# Mutating a minibinder against a Microbacterium nuclease family protein

How does a small protein grip a surface where oily side chains lie among charged ones? Covering nonpolar groups releases ordered water, but burying a charge is costly unless it finds a partner. A site on a PD-(D/E)XK nuclease family protein from Microbacterium poses this problem to a 75-residue minibinder. All structures and outcomes here are computer predictions; binding has not been measured.

Target sequence: MEQRSGLVGDGTSPDDVLWHDDDELAHGDAVGMTSESDADLRRLQEAFLASEWARLQPLEVETEIDVTMADALGDGSPHVVICKLDAVYRRGDRIEIVDWKTGRAPRTAAEREERMVQLRLYRAAYHARHGVPLESIDVVLFYVADGLILRD

Starting binder: MSILEELLASRPSFILFVNPDKNEAILLSDDDIFIVGDGDLSVDEIVDAWRSFLDRGRDRSKRELIEYAREARDQ

Backbone model:
Amino acid sequence: MEQRSGLVGDGTSPDDVLWHDDDELAHGDAVGMTSESDADLRRLQEAFLASEWARLQPLEVETEIDVTMADALGDGSPHVVICKLDAVYRRGDRIEIVDWKTGRAPRTAAEREERMVQLRLYRAAYHARHGVPLESIDVVLFYVADGLILRD
Amino acid sequence: MSILEELLASRPSFILFVNPDKNEAILLSDDDIFIVGDGDLSVDEIVDAWRSFLDRGRDRSKRELIEYAREARDQ
């Protein structure tokens, strides 16, 4: 379904450029298409509104981290790491970084462990940018449609 | 496995790594890696391109969830 498009490659790289174009192709039964899309979105909204995060006041939303890290990729080279966090909450004396995933939840323990790697980078970047001790930063993946909450 | 390979396997939201010594950038988005930086773009130009890509790539469902959180923050 996803049409491939994306950023321009620059002289090396295998590229599978992801989409876009948006939404382009008629894919089937036009009569049911809008109602399925609306039902999927409504389900996500209901699941989010039932979650604990709907009742909390976040400290930051859609906040950008921009920080130089000496070894973020483990290759001995410094990089400026730039990412945008969905939401950051203060939980007592702790910071909680939460990423809302709207796609399908991972099915196996191994896949779940793989998915947490992103959040460990966010924790490291937040620590480097703001000086909060690593042990005071919790990271959470919330697969909203499935109701699955992954913590590290 | 390298850290970059582990990050790709995590299916990350948009993360940009800029190597200022090489004028290279690596953008991770879902299952894909893009290498940007040919032709001597400055760090600022790479960051601006990343922000534009992020605006186009963020799906509608996530945008609505973000708006719920933003409304809660502003209360």

Each design mutates the reference, meaning the best binder so far, and is compared with it. Mutations are always in the binder.

## The first helix and the loops

Design 1. What happens on mutating isoleucine 3 to tryptophan in the first helix?

Result: Predicted binding is much weaker. Ile3 rests against target Leu73, whereas Trp3 meets target Phe48 in a shifted pose, and binder Leu7 loses target Val117 and Leu121. The bulky ring probably cannot fit the original arrangement.

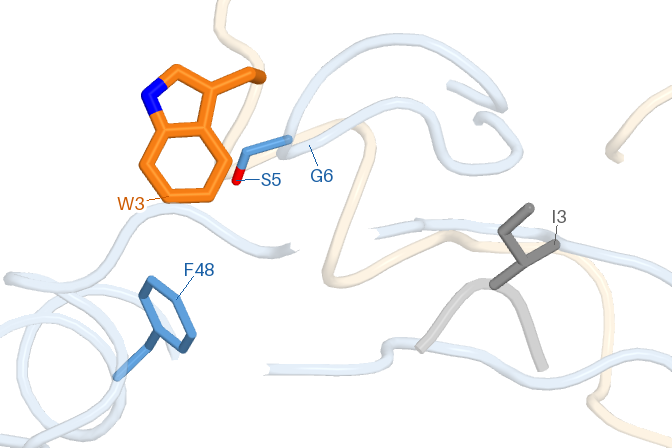
Isoleucine 3 to tryptophan near target Ser5, Gly6 and Phe48, with the old side chain gray, the new one orange and the target blue. Here and below, any dashes link polar atoms that lie close in one sampled model; the text counts only contacts that most of the models share.

Design 2. What follows from pairing proline 12 to leucine, in a loop, with lysine 62 to tyrosine, in the third helix?

Result: This is a far poorer predicted binder. Leu12 gives up proline's contact with target Gln118. Lys62 forms salt bridges to target Asp86 and Asp99 and a hydrogen bond to the Trp100 backbone; neutral Tyr62 offers only a hydrogen bond to Asp86. The pose moves, and either mutation could be responsible.

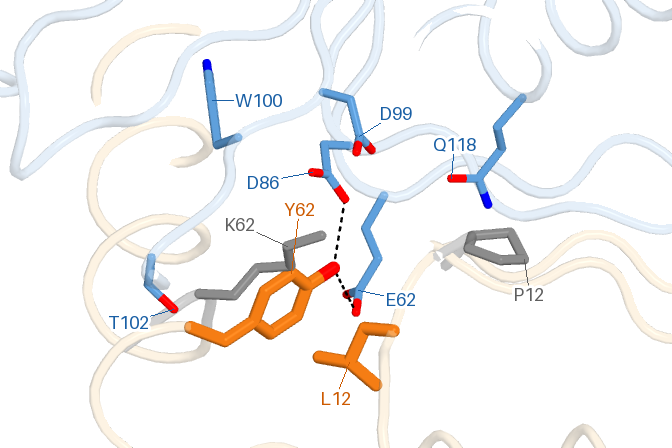
Proline 12 to leucine and lysine 62 to tyrosine, with target Asp86, Asp99, Trp100 and Gln118.

Design 3. What does glutamine 75 to histidine do at the chain's end?

Result: It is predicted to be harmless, and the reference stays. Although the pose shifts, both side chains merely graze target Gln57, so little seems to be at stake.

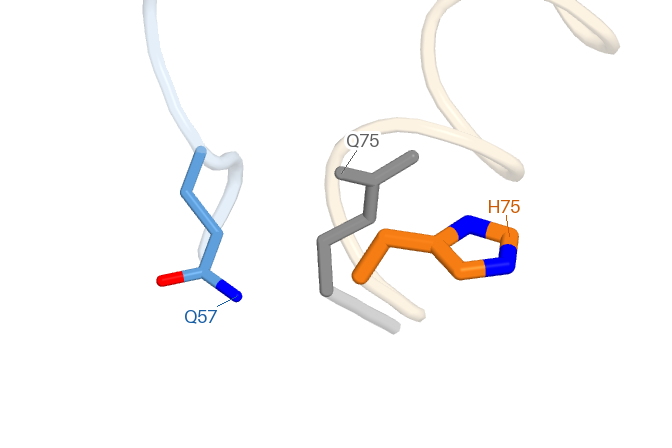
Glutamine 75 to histidine beside target Gln57.

Design 4. How does the first helix respond to mutating serine 10 to proline?

Result: The modelled interaction gets weaker. Ser10 lies against target Arg115, Val117 and Gln118, while Pro10 only brushes target residues 25 to 27. Binder Ile3 and Leu7 lose nonpolar contacts too. Proline lacks a backbone NH and may distort the helix.

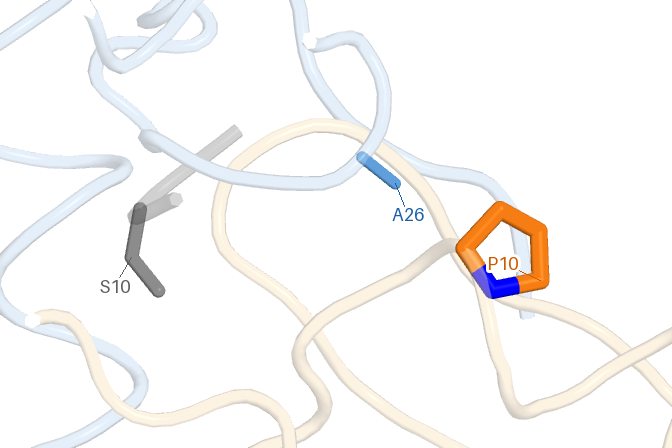
Serine 10 to proline near target Ala26.

## The first strand and the helices that follow

Design 5. What is the effect of phenylalanine 17 to asparagine in the first strand?

Result: The design is predicted to bind much worse. Phe17 nestles among target Ala72, Leu73, His79, Val81 and Leu121. Asn17 holds none of these, and the binder shifts. A small polar amide is probably a poor match for this mostly oily pocket.

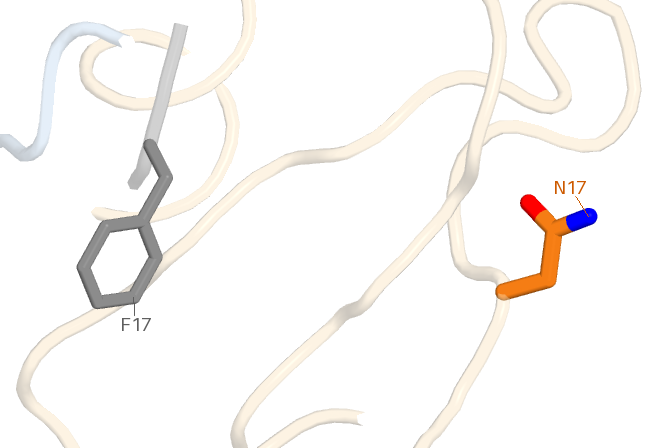
Phenylalanine 17 to asparagine, with no target residue close enough to draw.

Design 6. And phenylalanine 17 to histidine?

Result: Predicted binding is again far weaker. His17 keeps target Leu73 and His79 but misses Ala72, Val81 and Leu121, and the pose changes. A ring alone seems insufficient when it is smaller and more polar.

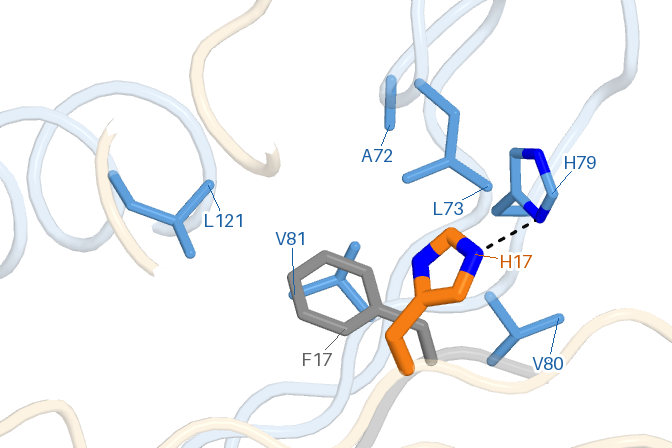
Phenylalanine 17 to histidine among target Ala72, Leu73, His79, Val81 and Leu121.

Design 7. What comes of leucine 54 to tyrosine in the second helix?

Result: The design is predicted to bind better and becomes the reference. Like leucine, Tyr54 lies against target Lys84, but it also packs with and hydrogen-bonds to target Glu62. A ring tipped with a hydroxyl plausibly suits these charged neighbours. As the pose adjusts, binder Arg58 also packs against Glu62, while binder Ser13 loses its hydrogen bond to target Gln118.

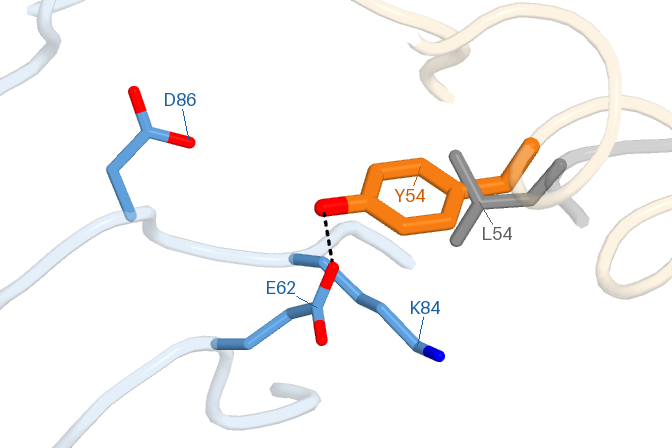
Leucine 54 to tyrosine beside target Glu62, Lys84 and Asp86.

Design 8. How does aspartate 55 to asparagine, in the second helix, combine with leucine 65 to isoleucine, in the third?

Result: Predicted binding is about the same, so neither is kept. Asn55 loses only a glancing contact with target Lys84. Ile65 meets target Phe48, Trp100 and Val144 just as leucine does, suggesting that this patch accepts either shape.

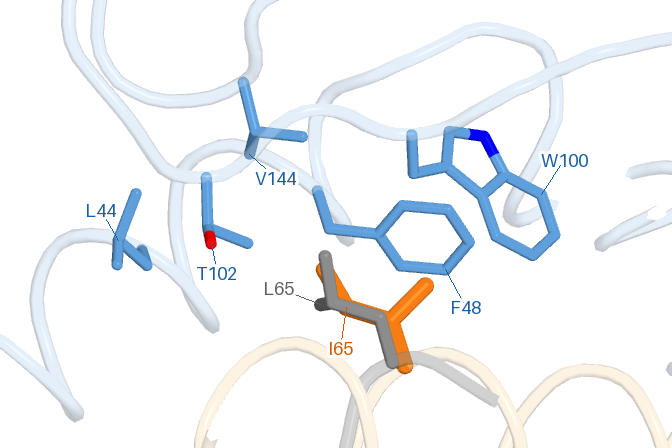
Leucine 65 to isoleucine among target Phe48, Trp100 and Val144.

Design 9. What does isoleucine 15 to alanine do in the first strand?

Result: It is predicted to be harmful. Ile15 packs against target Cys83, Leu121 and Tyr122; alanine's methyl group scarcely reaches Ile82, Cys83 and Leu121. The gap may explain why the pose shifts and the first helix loses nonpolar contacts.

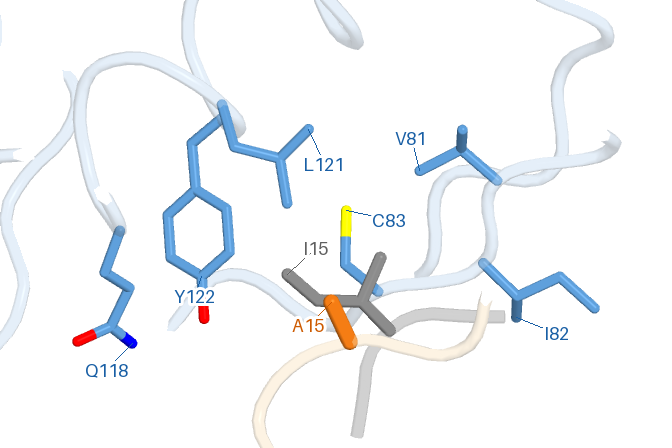
Isoleucine 15 to alanine near target Cys83, Leu121 and Tyr122.

Design 10. What about phenylalanine 17 to valine, with serine 61 to asparagine in the third helix?

Result: The pair gives a poorer predicted binder. Val17 retains target Leu73, His79 and Val81 but not Ala72 or Leu121, and the pose moves. Asn61 keeps serine's contact with target Thr102 and adds Leu41 and Leu44. An underfilled pocket is a plausible cause, though the two effects cannot be separated.

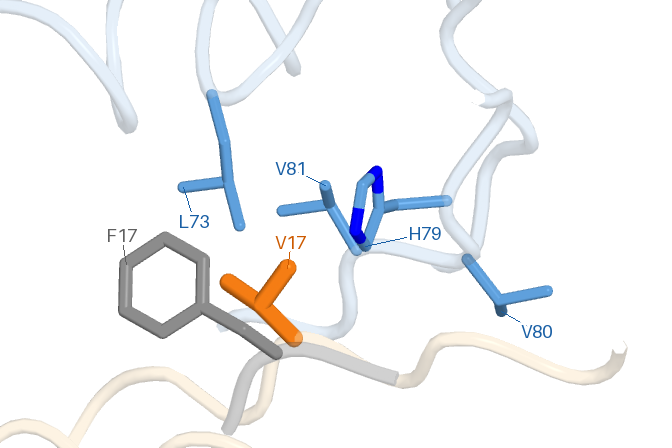
Phenylalanine 17 to valine near target Leu73, His79 and Val81.

Design 11. What happens with arginine 70 to lysine in the third helix?

Result: The modelled interaction is essentially unchanged, as is the reference. Lys70 preserves the salt bridge to target Glu62 and adds contact with Val61. Either positive side chain appears to serve.

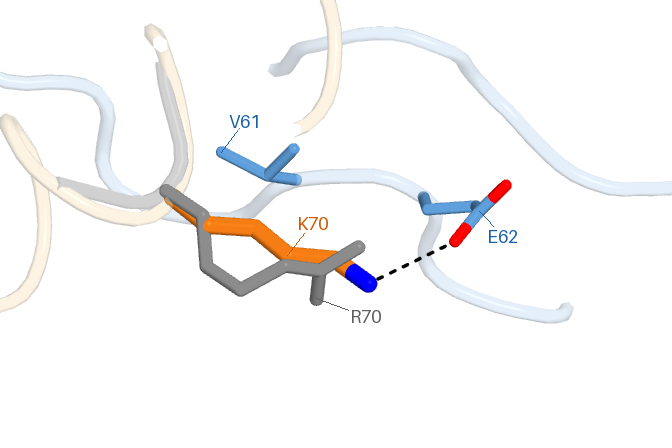
Arginine 70 to lysine beside target Val61 and Glu62.

Design 12. How does phenylalanine 17 to methionine fare?

Result: Predicted binding is weaker. Met17, like valine, touches target Leu73, His79 and Val81 but misses Ala72 and Leu121 in a shifted pose. Designs with nonpolar replacements suffer less than those with polar ones, yet none matches phenylalanine, suggesting that both oiliness and shape count.

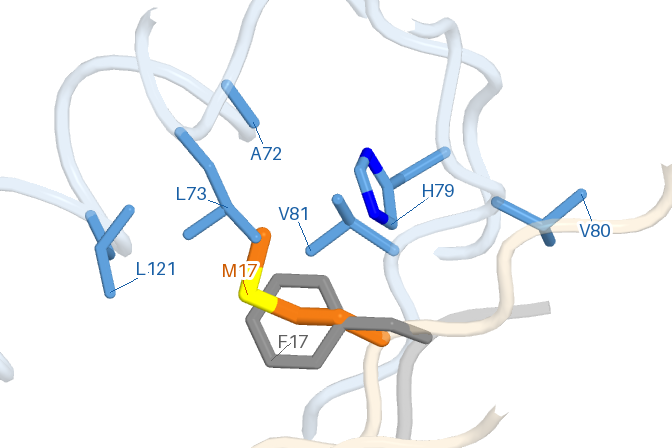
Phenylalanine 17 to methionine among target Ala72, Leu73, His79, Val81 and Leu121.

## Around the rim and along the third helix

Design 13. What follows from alanine 9 to lysine, in the first helix, with aspartate 59 to serine, in a loop?

Result: The modelled interaction gets stronger, and both mutations join the reference. Ala9 only skims target Glu114 and Arg115, whereas Lys9 forms a salt bridge with Glu114. Ser59 trades aspartate's hydrogen bond to target Thr102 for faint contact with Thr102 and Ala30. The new charge pair may help, but neither mutation is tested alone.

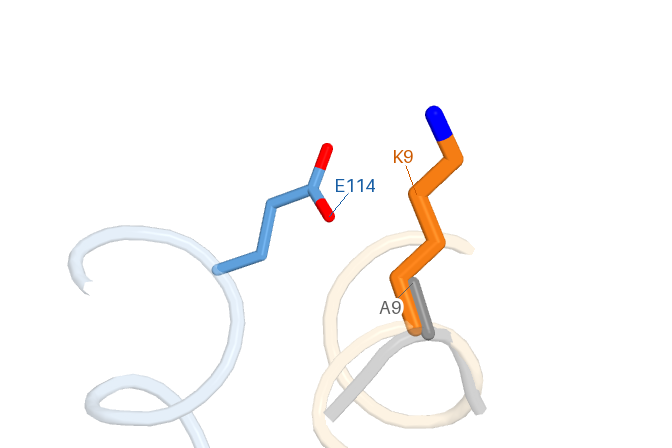
Alanine 9 to lysine beside target Glu114.

Design 14. What is the effect of alanine 72 to arginine in the third helix?

Result: This design is predicted to bind far worse. Ala72 sits lightly against target Leu56, Gln57 and Pro58. Arg72 finds no lasting partner, the pose shifts, and binder Tyr54 and Arg58 lose their polar bonds to target Glu62. There may be too little room for a long, charged side chain.

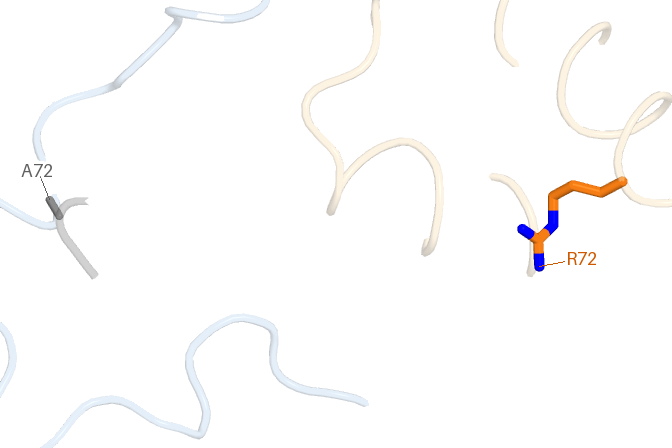
Alanine 72 to arginine, with no target residue close enough to draw.

Design 15. What does phenylalanine 34 to threonine do in the third strand?

Result: Predicted binding is much weaker. In the reference, Phe34 touches target Leu25; Thr34 has no stable contact. The binder shifts, and its Ile15 loses target Tyr122. One missing contact hardly explains so large an effect, so the ring may also support the binder's fold.

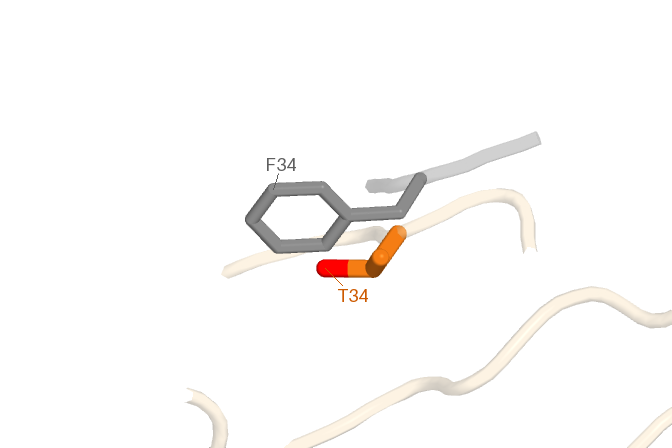
Phenylalanine 34 to threonine, with no target residue close enough to draw.

Design 16. How about glutamate 71 to lysine in the third helix?

Result: The charge reversal is predicted to be harmless but is not adopted. Neither side chain engages the target, so the position probably faces solvent.

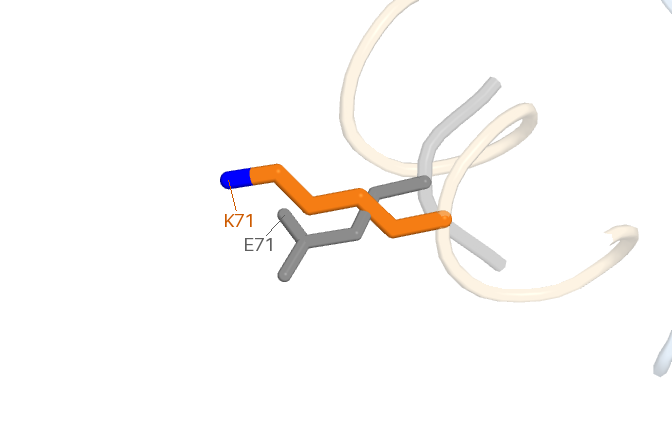
Glutamate 71 to lysine, with no target residue close enough to draw.

Design 17. What comes of lysine 62 to asparagine?

Result: The modelled interaction gets far weaker. Here Lys62 forms a salt bridge with target Asp86 and a hydrogen bond to the Trp100 backbone. Short, neutral Asn62 makes neither, and the pose moves. This single mutation suggests that lysine's reach and charge matter, which also fits design 2.

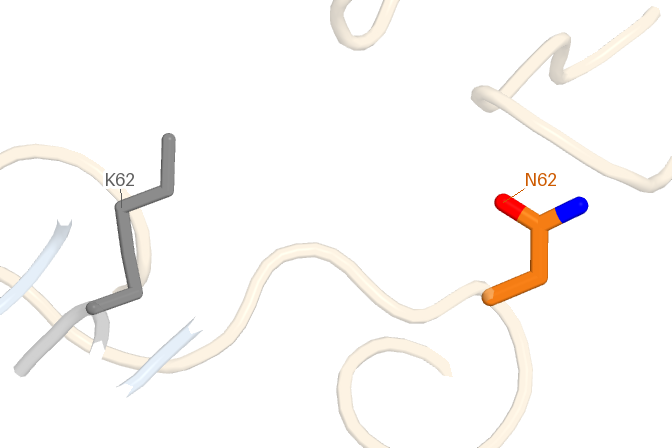
Lysine 62 to asparagine, with no target residue close enough to draw.

Design 18. What happens on mutating aspartate 38 to threonine in a binder loop?

Result: This is a better predicted binder and becomes the reference. Binder Asp38 just reaches target Asp16, while Thr38 makes no persistent contact, so relief of like-charge repulsion is a possible reason. Binder Leu4, Asn19 and Val43 gain contacts with target Leu73, His79 and Val80 respectively, though binder Phe17 loses target Ala72.

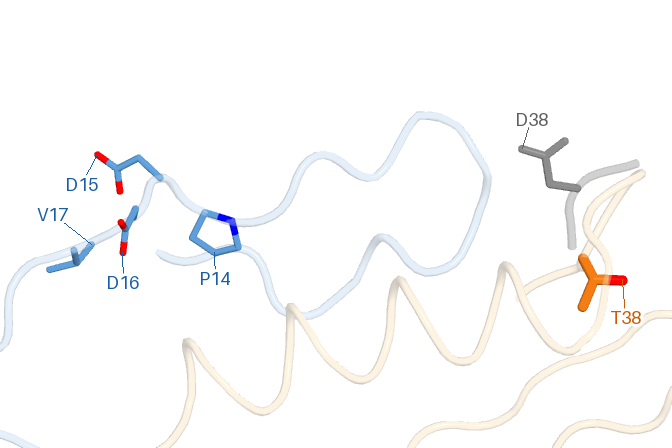
Aspartate 38 to threonine near target Pro14, Asp15, Asp16 and Val17.

Design 19. What does aspartate 32 to leucine do in the third strand?

Result: Predicted binding hardly changes, and the reference stands. Leu32 gives up aspartate's salt bridge to target Arg4 and only grazes Ser5. That bridge apparently adds little, perhaps because water competes for both charges.

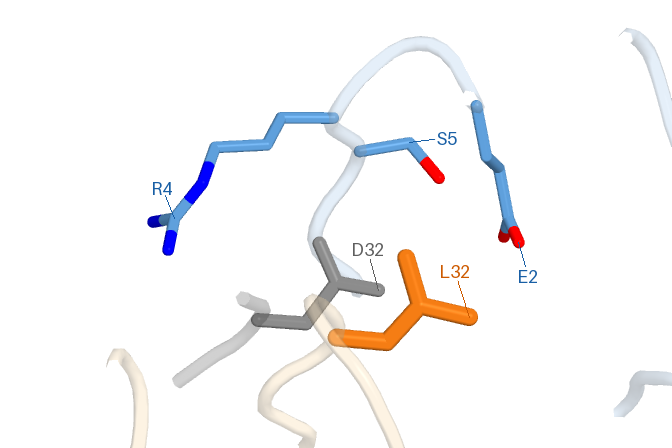
Aspartate 32 to leucine near target Glu2, Arg4 and Ser5.

## The whole interface

The best binder is design 18, which carries alanine 9 to lysine, aspartate 38 to threonine, leucine 54 to tyrosine and aspartate 59 to serine. It is predicted to bind far better than the starting binder, and its modelled interface is confident.

Final binder: MSILEELLKSRPSFILFVNPDKNEAILLSDDDIFIVGTGDLSVDEIVDAWRSFYDRGRSRSKRELIEYAREARDQ

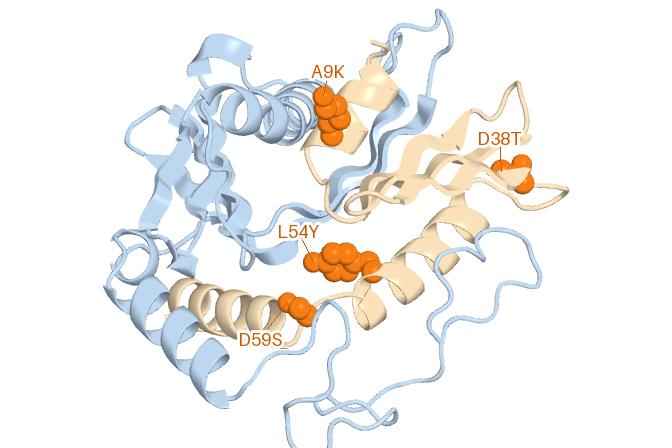
The final complex, with the target pale blue, the binder pale orange and the mutated side chains as orange spheres.

The predictions favor a first strand that pairs its backbone with target Val80 and Ile82 and presents large nonpolar side chains: Ile15 toward target Cys83, Leu121 and Tyr122, and Phe17 toward target Leu73, Val81 and Leu121. They also favor aliphatic residues at binder position 3, against target Leu73, and 65, against target Phe48 and Trp100, and retaining binder Phe34.

Around this core they favor partners for the target's acids: Lys62 for Asp86, Tyr54 and a positive residue at 70 for Glu62, and possibly Lys9 for Glu114. Neutral threonine is preferred to aspartate at binder position 38, near target Asp16.

Binder positions 32, 71 and 75 tolerate the substitutions tried. The predictions argue against tryptophan at 3, proline at 10, arginine at 72, smaller or polar residues at 17, trimming Ile15 or Phe34, and removing the charge at 62.